Designing a nanobody against an ASCH domain-containing protein from Cytophagaceae

This site on the ASCH domain-containing protein posed a problem of mixed chemistry. Hydrophobic side chains from a helix, strands and a loop lay among charged residues and backbone groups able to form hydrogen bonds. A binder had to cover the nonpolar surface without burying polar groups that had no partner.

The target sequence was: MTLGFRTKWGKPPRPTEFEEKILDGRKKHTLREDPKDRWKAGNSIQFVVGNRTKDRRQFATGECTATQSVYLYTEIDSGRIGIQVNGRTLNRQAIELFVLNDGFDSLVEFDNWFRPLIENAPGKLLIRKLIHWTNLRY

The starting design, a 113-residue nanobody, was: DVQLQASGGGSVQAGGSLRLSCVASQNISDFYLIGWYRQVPGSQRERVALIVNTIIAYAGSVEGRFTISRDNAKNSIYLQMNNLKPEDSAVYYCRAVNSGDYWGQGTQVTVSS

Structure prediction before any mutation:
């Protein structure tokens, strides 16, 4: 199964460095839509940049080691992003680690990426599959 | 401090094979990244092959010809090089990373046409 990664993001666009972070072990997972529940432990992964473009390039292969269900939302009291993994609410320290393990440099960058998606989601609850390729678990 | 000792280099005709070995001075089961890199004089060291957790990556120029592997019981990292080309001539370095980042001393590979 293919995972495409963006090489640039933001305003102005800046390098995501996701390929580098995957290849040096900093990026341990990704959040994807999976409404048909296609992702399973044991699935092979083709890691790709430039997906759906003429510059498409596979840079690695790997294996899905696990999947977890993730809810992203905004906290009522603070307006900050909250994360539940398999129904368990992450505390702030665990959220900071989650953000780094997902390949973002800071919670600010993660917030910029996901807040528009949360705000546009039904009930302002973004549902994603966390796809792992390491032994990390939440 | 981890010591990595690379060996298995040598001279070979184009189309030949070599197997590089890298032996660590301690157990390598906790290393999440192992790799082989190569360098020719006057150039930067380039990635050849990596294992990072479950991820395997090869340089495009060696994919299908080279295979990286590890044997934790022998504290060893390998590079099987098949169908060697003159362009593969370089000093090959092994690398292993856990909380530290360790490099072997290198082994010369020379491929003649």
């Amino acid at each position: 199964m293919t995972l495409g990664f963006r090489t640039k993001w933001g305003k102005p666009p800046r390098p995501t460095e996701f390929e580098e972070k995957i290849l040096d072990g900093r990026k341990k997972h990704t959040l994807r839509e999976d409404p048909k529940d296609r992702w399973k432990a044991g699935n092979s992964i083709q890691f790709v940049v430039g997906n759906r473009t003429k510059d498409r390039r596979q840079f690695a292969t790997g294996e899905c080691t696990a999947t977890q269900s993730v809810y992203l939302y905004t906290e009522i009291d603070s307006g900050r992003i909250g994360i539940q993994v398999n129904g368990r609410t992450l505390n702030r320290q665990a959220i900071e680690l989650f953000v780094l393990n997902d390949g973002f440099d800071s919670l600010v960058e993660f917030d910029n990426w996901f807040r528009p998606l949360i705000e546009n989601a039904p009930g302002k609850l973004l549902i994603r599959k966390l796809i792992h390729w390491t032994n990390l678990r939440y | 401090d981890v010591q990595l000792q690379a060996s298995g280099g040598g001279s070979v005709q184009a189309g030949g094979s070599l197997r590089l070995s890298c032996v660590a001075s301690q157990n390598i089961s906790d290393f999440y990244l192992i790799g082989w890199y190569r360098q020719v004089p006057g150039s930067q060291r380039e990635r050849v092959a990596l294992i990072v957790n479950t991820i395997i990556a090869y340089a495009g120029s060696v994919e299908g010809r080279f295979t990286i592997s590890r044997d934790n019981a022998k504290n060893s990292i390998y590079l099987q090089m098949n169908n060697l080309k003159p362009e593969d001539s370089a000093v090959y370095y092994c690398r292993a990373v856990n909380s530290g980042d360790y490099w072997g001393q290198g082994t010369q590979v020379t491929v003649s046409s």

Residues are numbered sequentially along each chain, not by an antibody scheme. All structures were computed, and every verdict on binding is a prediction from a modelled interface, not a measurement.

At the start, the binder made most of its contacts through CDR2. Its Val52 rested on target Leu23, Asn53 on Thr134, Ile55 on Phe47 and Trp133, and Ala57 on Ala60. Binder Thr54 lay against target Glu63 and hydrogen-bonded to the backbone of Glu63 and Trp133, while binder Ile56 formed a main-chain hydrogen bond with target Thr61. From CDR1, Leu33 touched target Asp24. Each candidate was made from, and compared with, the best design up to that point, called the working design.

The first candidate carried Y32L in CDR1 and was predicted to be a weaker binder. Tyr32 had only grazed target Asp24 and Gly25, and leucine did the same, but the neighbouring binder residue Leu33 lost its contact with Asp24. The aromatic ring may therefore have helped to position the loop, even though it contributed little directly.

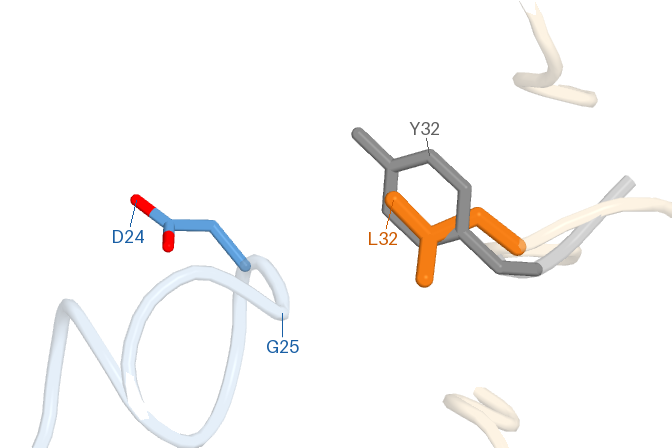
The Y32L change near target Asp24 and Gly25, with the old side chain gray, the new one orange and target residues blue, as in all the close-ups. Here and below, any dashes link polar atoms that lie close in one sampled model; only those that persist from model to model count as bonds in the text.

The change I55Y, in CDR2, was predicted to destabilize the complex severely. Ile55 had lain against the aromatic rings of target Phe47 and Trp133, whereas the tyrosine variant had no reliable placement on the target. Another ring might seem a natural partner for those two, but tyrosine is long and rigid and probably exceeded the room available.

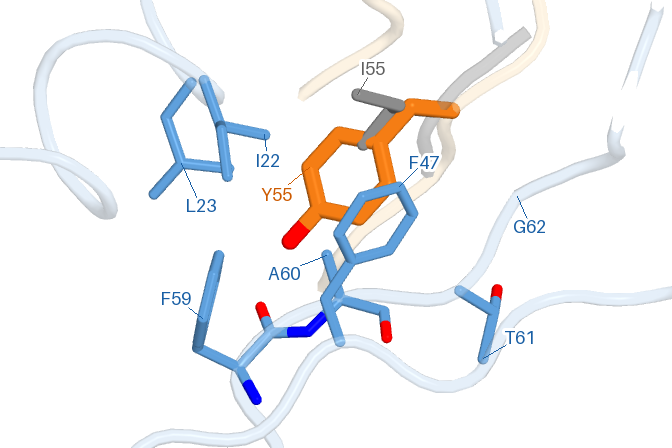
The I55Y variant laid onto the earlier pose, near target Ile22, Leu23, Phe47 and Ala60.

With I55S at the same position, predicted affinity was far lower. Again no dependable bound structure emerged. Serine could hardly have been too large, so the likely cost was the loss of the hydrocarbon that had covered target Phe47 and Trp133, with a hydroxyl left in nonpolar surroundings.

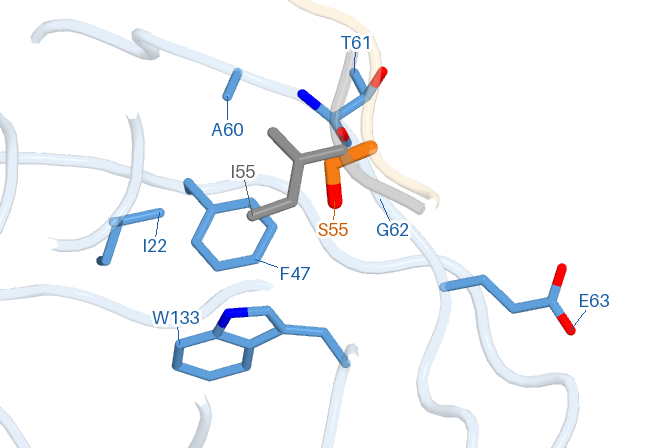
The I55S variant superimposed on the earlier pose, beside target Ile22, Phe47 and Trp133.

I55Q came out far behind in the prediction. Glutamine offered more bulk than serine, yet its binding mode also remained uncertain. Its amide would have had to shed water to approach the target's aromatic rings, presumably with little in return. The starting sequence remained the working design.

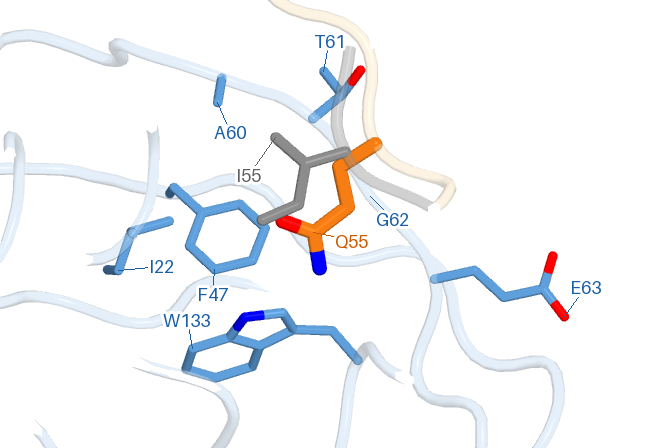
The I55Q variant placed on the earlier pose, with target Phe47, Glu63 and Trp133.

The CDR2 change N53D was predicted to be advantageous. Aspartate sat against target Thr134 just as asparagine had, so the contacts did not explain the gain. The two side chains have nearly the same shape, which leaves charge or hydrogen-bonding preference as possible causes. Asp53 entered the working design.

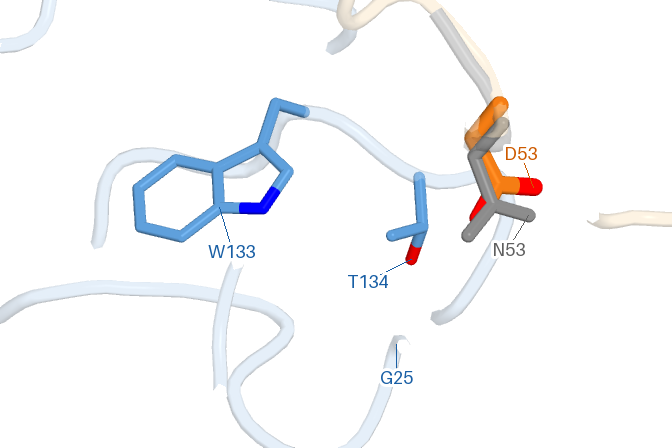
The N53D change beside target Gly25, Trp133 and Thr134.

I34T, in CDR1, was predicted to be tolerated, with essentially no difference in binding. Neither isoleucine nor threonine made lasting contact with the target. Both branch at the beta carbon, so the swap may also have left the local structure undisturbed. The working design kept Ile34.

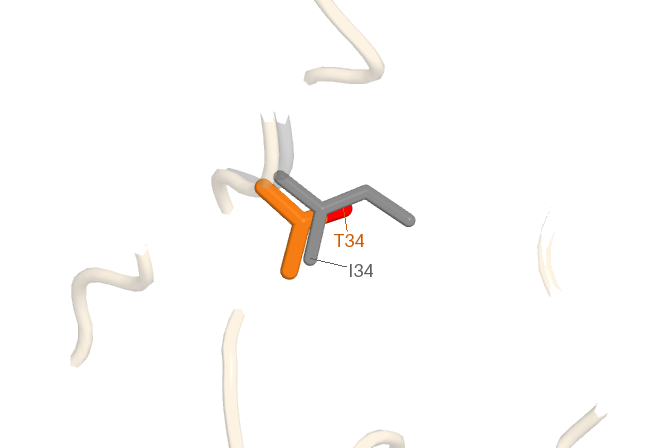
The I34T change, with no target residue close enough to be drawn.

The candidate with I55V was expected to be a stronger binder. Valine retained the contacts with target Phe47 and Trp133 and added one with Ile22 in the helix. Being one carbon smaller than isoleucine, with the same branching and nonpolar character, it may have let the loop settle more closely into this hydrophobic patch. Val55 was carried forward alongside Asp53.

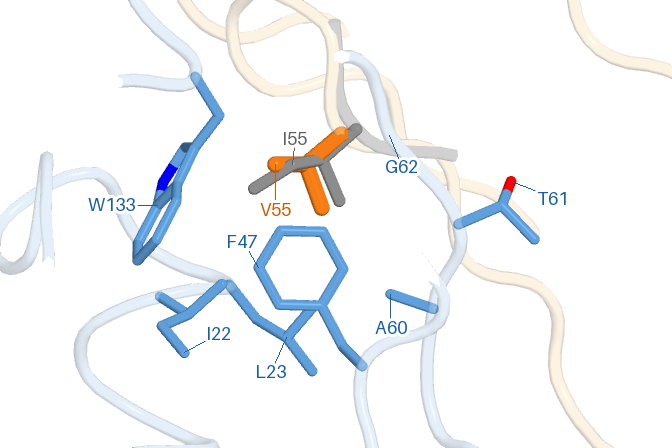
The I55V change among target Ile22, Phe47 and Trp133.

V55N was predicted to be highly damaging. Where valine had nestled against target Ile22, Phe47 and Trp133, asparagine left the binder without a credible docked position. Since the two residues are similar in size, this suggested that a compact side chain also had to be nonpolar here, in keeping with the serine and glutamine results.

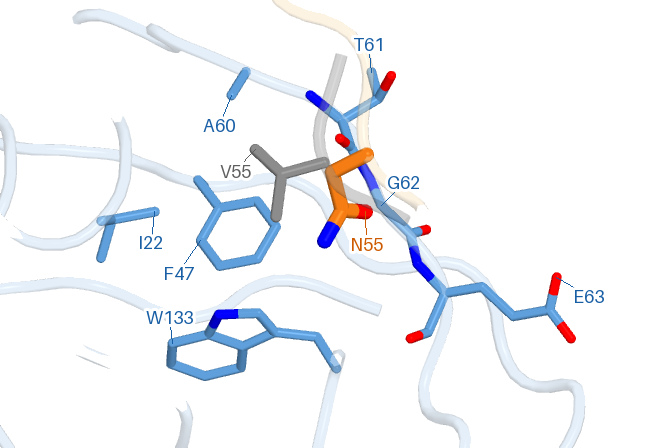
The V55N variant laid onto the earlier pose, near target Ile22, Phe47 and Trp133.

Predicted affinity fell sharply with D53G. Asp53 had leaned on target Thr134, and glycine kept no stable contact with the target. Beyond removing that contact, glycine widens the range of backbone conformations and may have loosened the stretch of CDR2 that presented Thr54 and Val55.

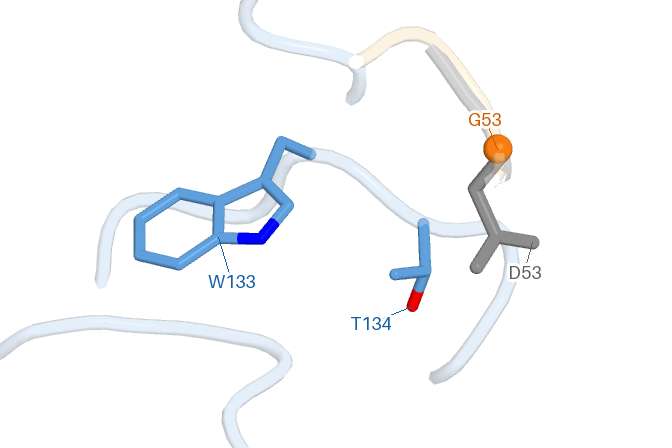
The D53G change next to target Trp133 and Thr134.

A candidate combining L33S in CDR1 with L50I in CDR2 came out ahead in the prediction. Ser33 gave up the contact that Leu33 had made with target Asp24, while Ile50 lay against target Leu23, as Leu50 had in the working design. Moving a nonpolar group away from a carboxylate might have helped, as might a better fit of isoleucine on Leu23. Neither change was tested alone, so neither could be given the credit. Both joined Asp53 and Val55 in the working design.

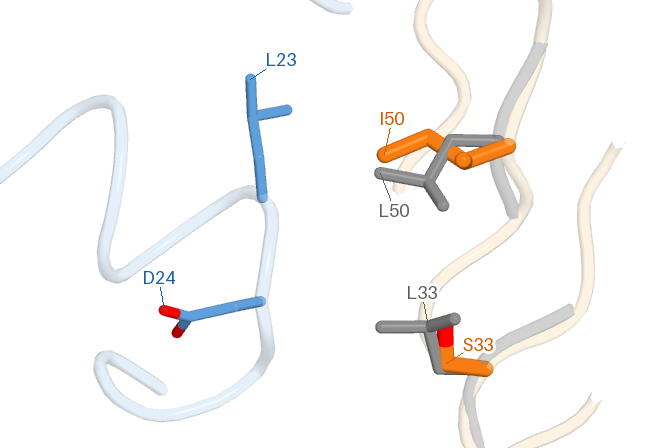
The L33S and L50I changes near target Leu23 and Asp24.

V52W, in CDR2, was predicted to destabilize the complex greatly. In the working design, Val52 only brushed the target from Ile22 to Gly25. Tryptophan hydrogen-bonded to the backbone of Ile22 and pressed on Gly25 and Thr134. CDR1 also became engaged, with binder Tyr32 against target Gly25, and binder Ser33 touching Asp24 and hydrogen-bonding to the Leu23 backbone. However, binder Val55 lost target Ile22. The large ring probably shifted the binder, gaining contacts at the edge while spoiling the fit at the hydrophobic patch.

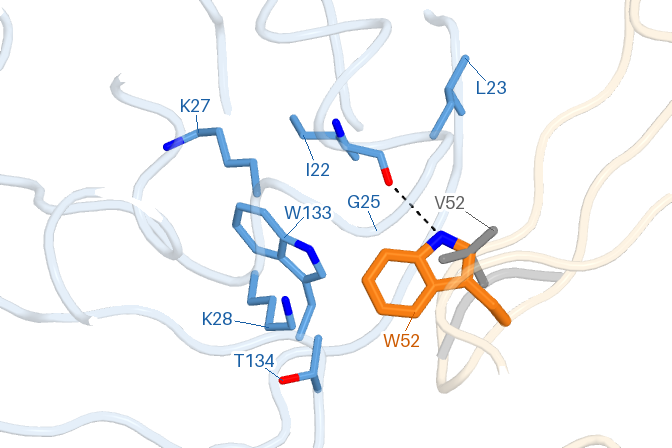
The V52W change among target Ile22, Leu23, Gly25 and Thr134.

The candidate with V52F was likewise expected to be a much weaker binder. Phenylalanine lay on target Leu23 and Gly25, and the same new CDR1 contacts appeared. Binder Val55 again parted from target Ile22, and this time binder Ile50 also came away from Leu23. Both aromatic residues thus seemed to act as wedges, and the added contacts did not make up for the disturbance. Val52 stayed.

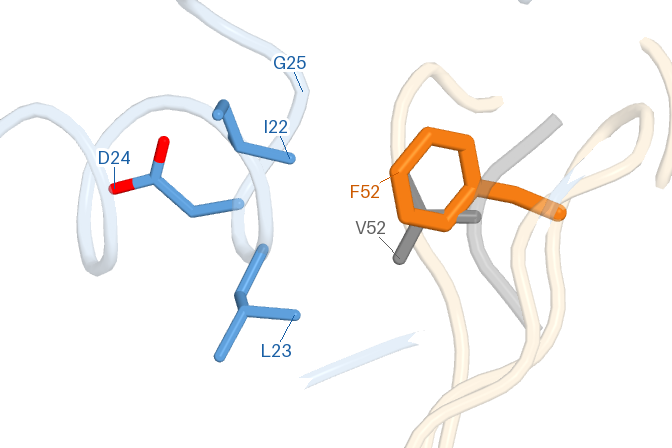
The V52F change against target Ile22, Leu23, Asp24 and Gly25.

D53G was tried again, now in the presence of Ser33 and Ile50, and came out far behind in the prediction. The contact with target Thr134 disappeared, and glycine only skimmed Trp133. Seeing this in both backgrounds strengthened the inference that position 53 needed a side chain, whether for contact or to restrain the loop.

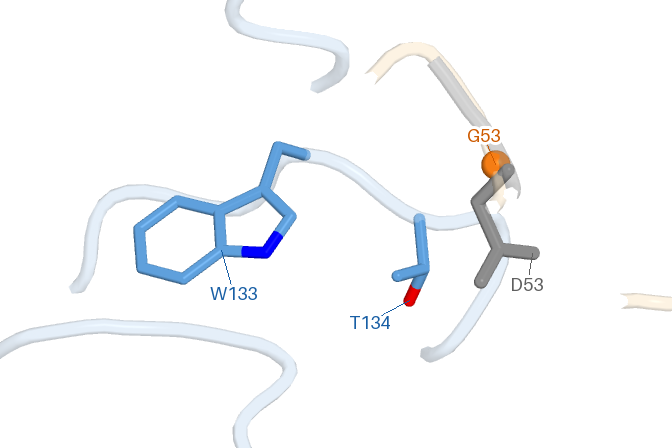
The D53G change in the Ser33 and Ile50 background, beside target Trp133 and Thr134.

Pairing D53K with V55L gave a far lower predicted affinity. The binder could not be placed with confidence, so no new contacts could be set against those of Asp53 with target Thr134 or of Val55 with the hydrophobic patch. Lysine reversed the charge in the neighbourhood of target Lys28, and leucine moved the branch point outward in what seemed a tight space. Either or both could have been responsible.

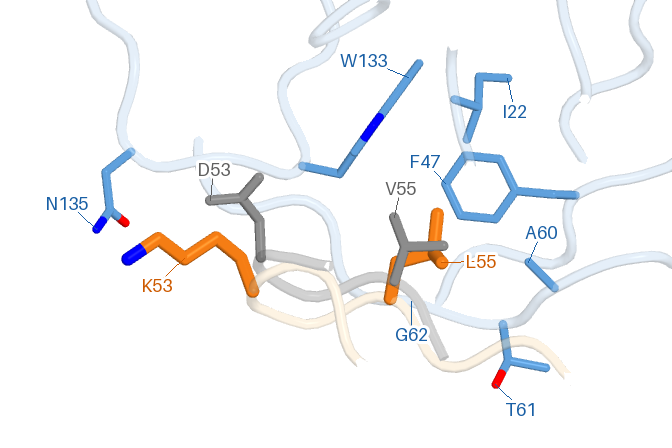
The D53K and V55L variant laid onto the earlier pose, near target Ile22, Phe47, Trp133 and Asn135.

A57W, in CDR2, was predicted to be very damaging. The methyl group of Ala57 had sat against target Ala60, whereas tryptophan lay on Leu23 instead. The binder's framework residue Arg47 also gained a salt bridge with target Glu20. The ring may have been too large to sit by the strand, forcing a rearrangement that the new ion pair could not repay.

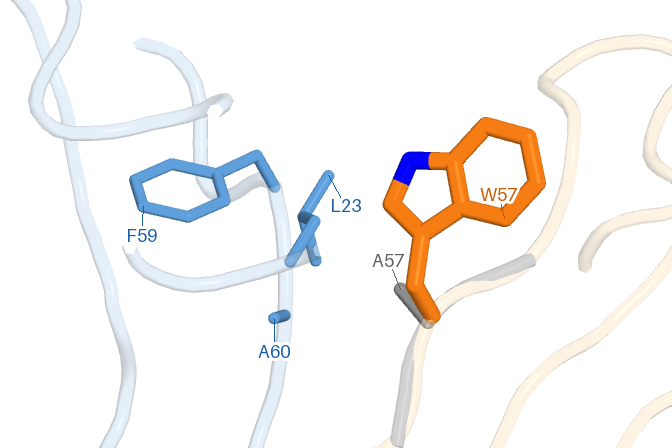
The A57W change near target Leu23, Phe59 and Ala60.

Together, I50W and A57V were predicted to destabilize the complex strongly. Ile50 had covered target Leu23 and Ala57 had met Ala60, but with both enlarged no trustworthy complex was modelled. Crowding was a plausible cause, although the pair did not show whether valine alone would have fitted at position 57.

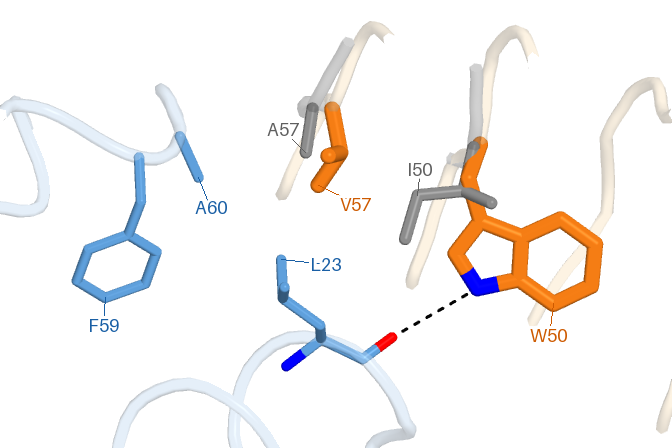
The I50W and A57V variant superimposed on the earlier pose, with target Leu23, Phe59 and Ala60.

D53Y was predicted to stabilize the complex. Tyrosine kept the contact with target Thr134 and extended to Gly25 and Lys28, and binder Thr54 gained a main-chain hydrogen bond with target Trp133. An aromatic ring can lie flat over a glycine and along the hydrocarbon part of a lysine, which may explain why bulk suited this position. The result also showed that a negative charge was not required here. Tyr53 replaced Asp53 in the working design.

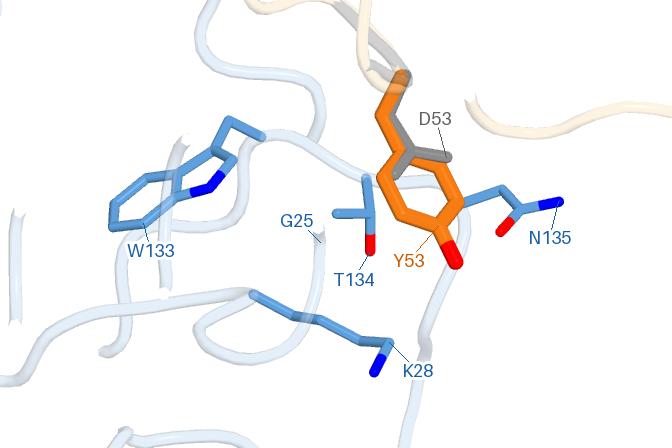
The D53Y change among target Gly25, Lys28, Trp133 and Thr134.

With Y53V, predicted affinity was lower. Valine still touched target Thr134 but fell short of Gly25 and Lys28, and the main-chain hydrogen bond between binder Thr54 and target Trp133 was lost. This reversal of the tyrosine's gains suggested that its reach mattered, and that nonpolar character alone was not enough. Tyr53 was retained.

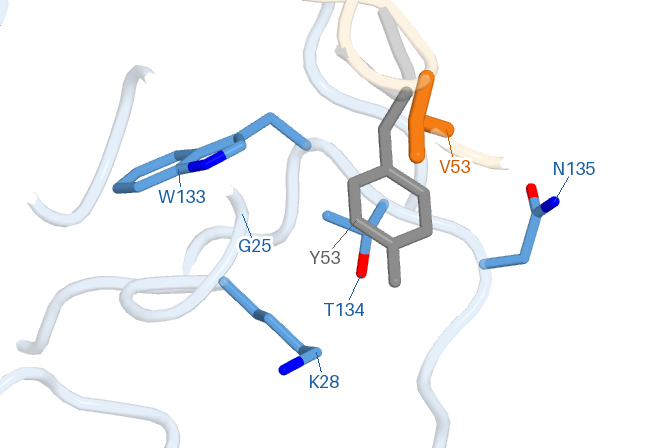
The Y53V change beside target Gly25, Lys28, Trp133 and Thr134.

The best design overall carried L33S, L50I, N53Y and I55V. It was expected to be a much stronger binder than the starting nanobody, and its interface was modelled with confidence.

Its sequence was: DVQLQASGGGSVQAGGSLRLSCVASQNISDFYSIGWYRQVPGSQRERVAIIVYTVIAYAGSVEGRFTISRDNAKNSIYLQMNNLKPEDSAVYYCRAVNSGDYWGQGTQVTVSS

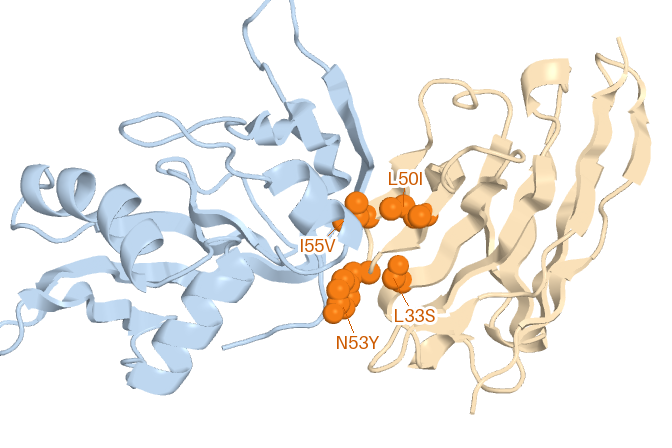
The whole final complex, with the target pale blue, the binder pale orange and the side chains that differ from the start as orange spheres.

Overall, the predictions favored an interface carried by CDR2. Binder position 55 called for a compact, nonpolar, beta-branched side chain, with valine doing best against target Ile22, Phe47 and Trp133. Position 53 did best with tyrosine, which spanned target Gly25, Lys28 and Thr134. Modest aliphatic residues suited positions 50 and 52, where Ile50 and Val52 joined framework Arg47 around target Leu23, and a small alanine suited position 57 opposite target Ala60. Binder Thr54 and Ile56 supplied hydrogen bonds to the target backbone at Glu63, Trp133 and Thr61, and seemed worth preserving, although neither was varied. In CDR1, tyrosine was preferred to leucine at position 32.

The predictions argued against polar residues or tyrosine at position 55, glycine at 53, aromatic rings at 52 and tryptophan at 57. They also disfavored the pairs D53K with V55L and I50W with A57V. Additional contacts were favored where they extended the existing fit, and disfavored where they displaced the close packing of CDR2.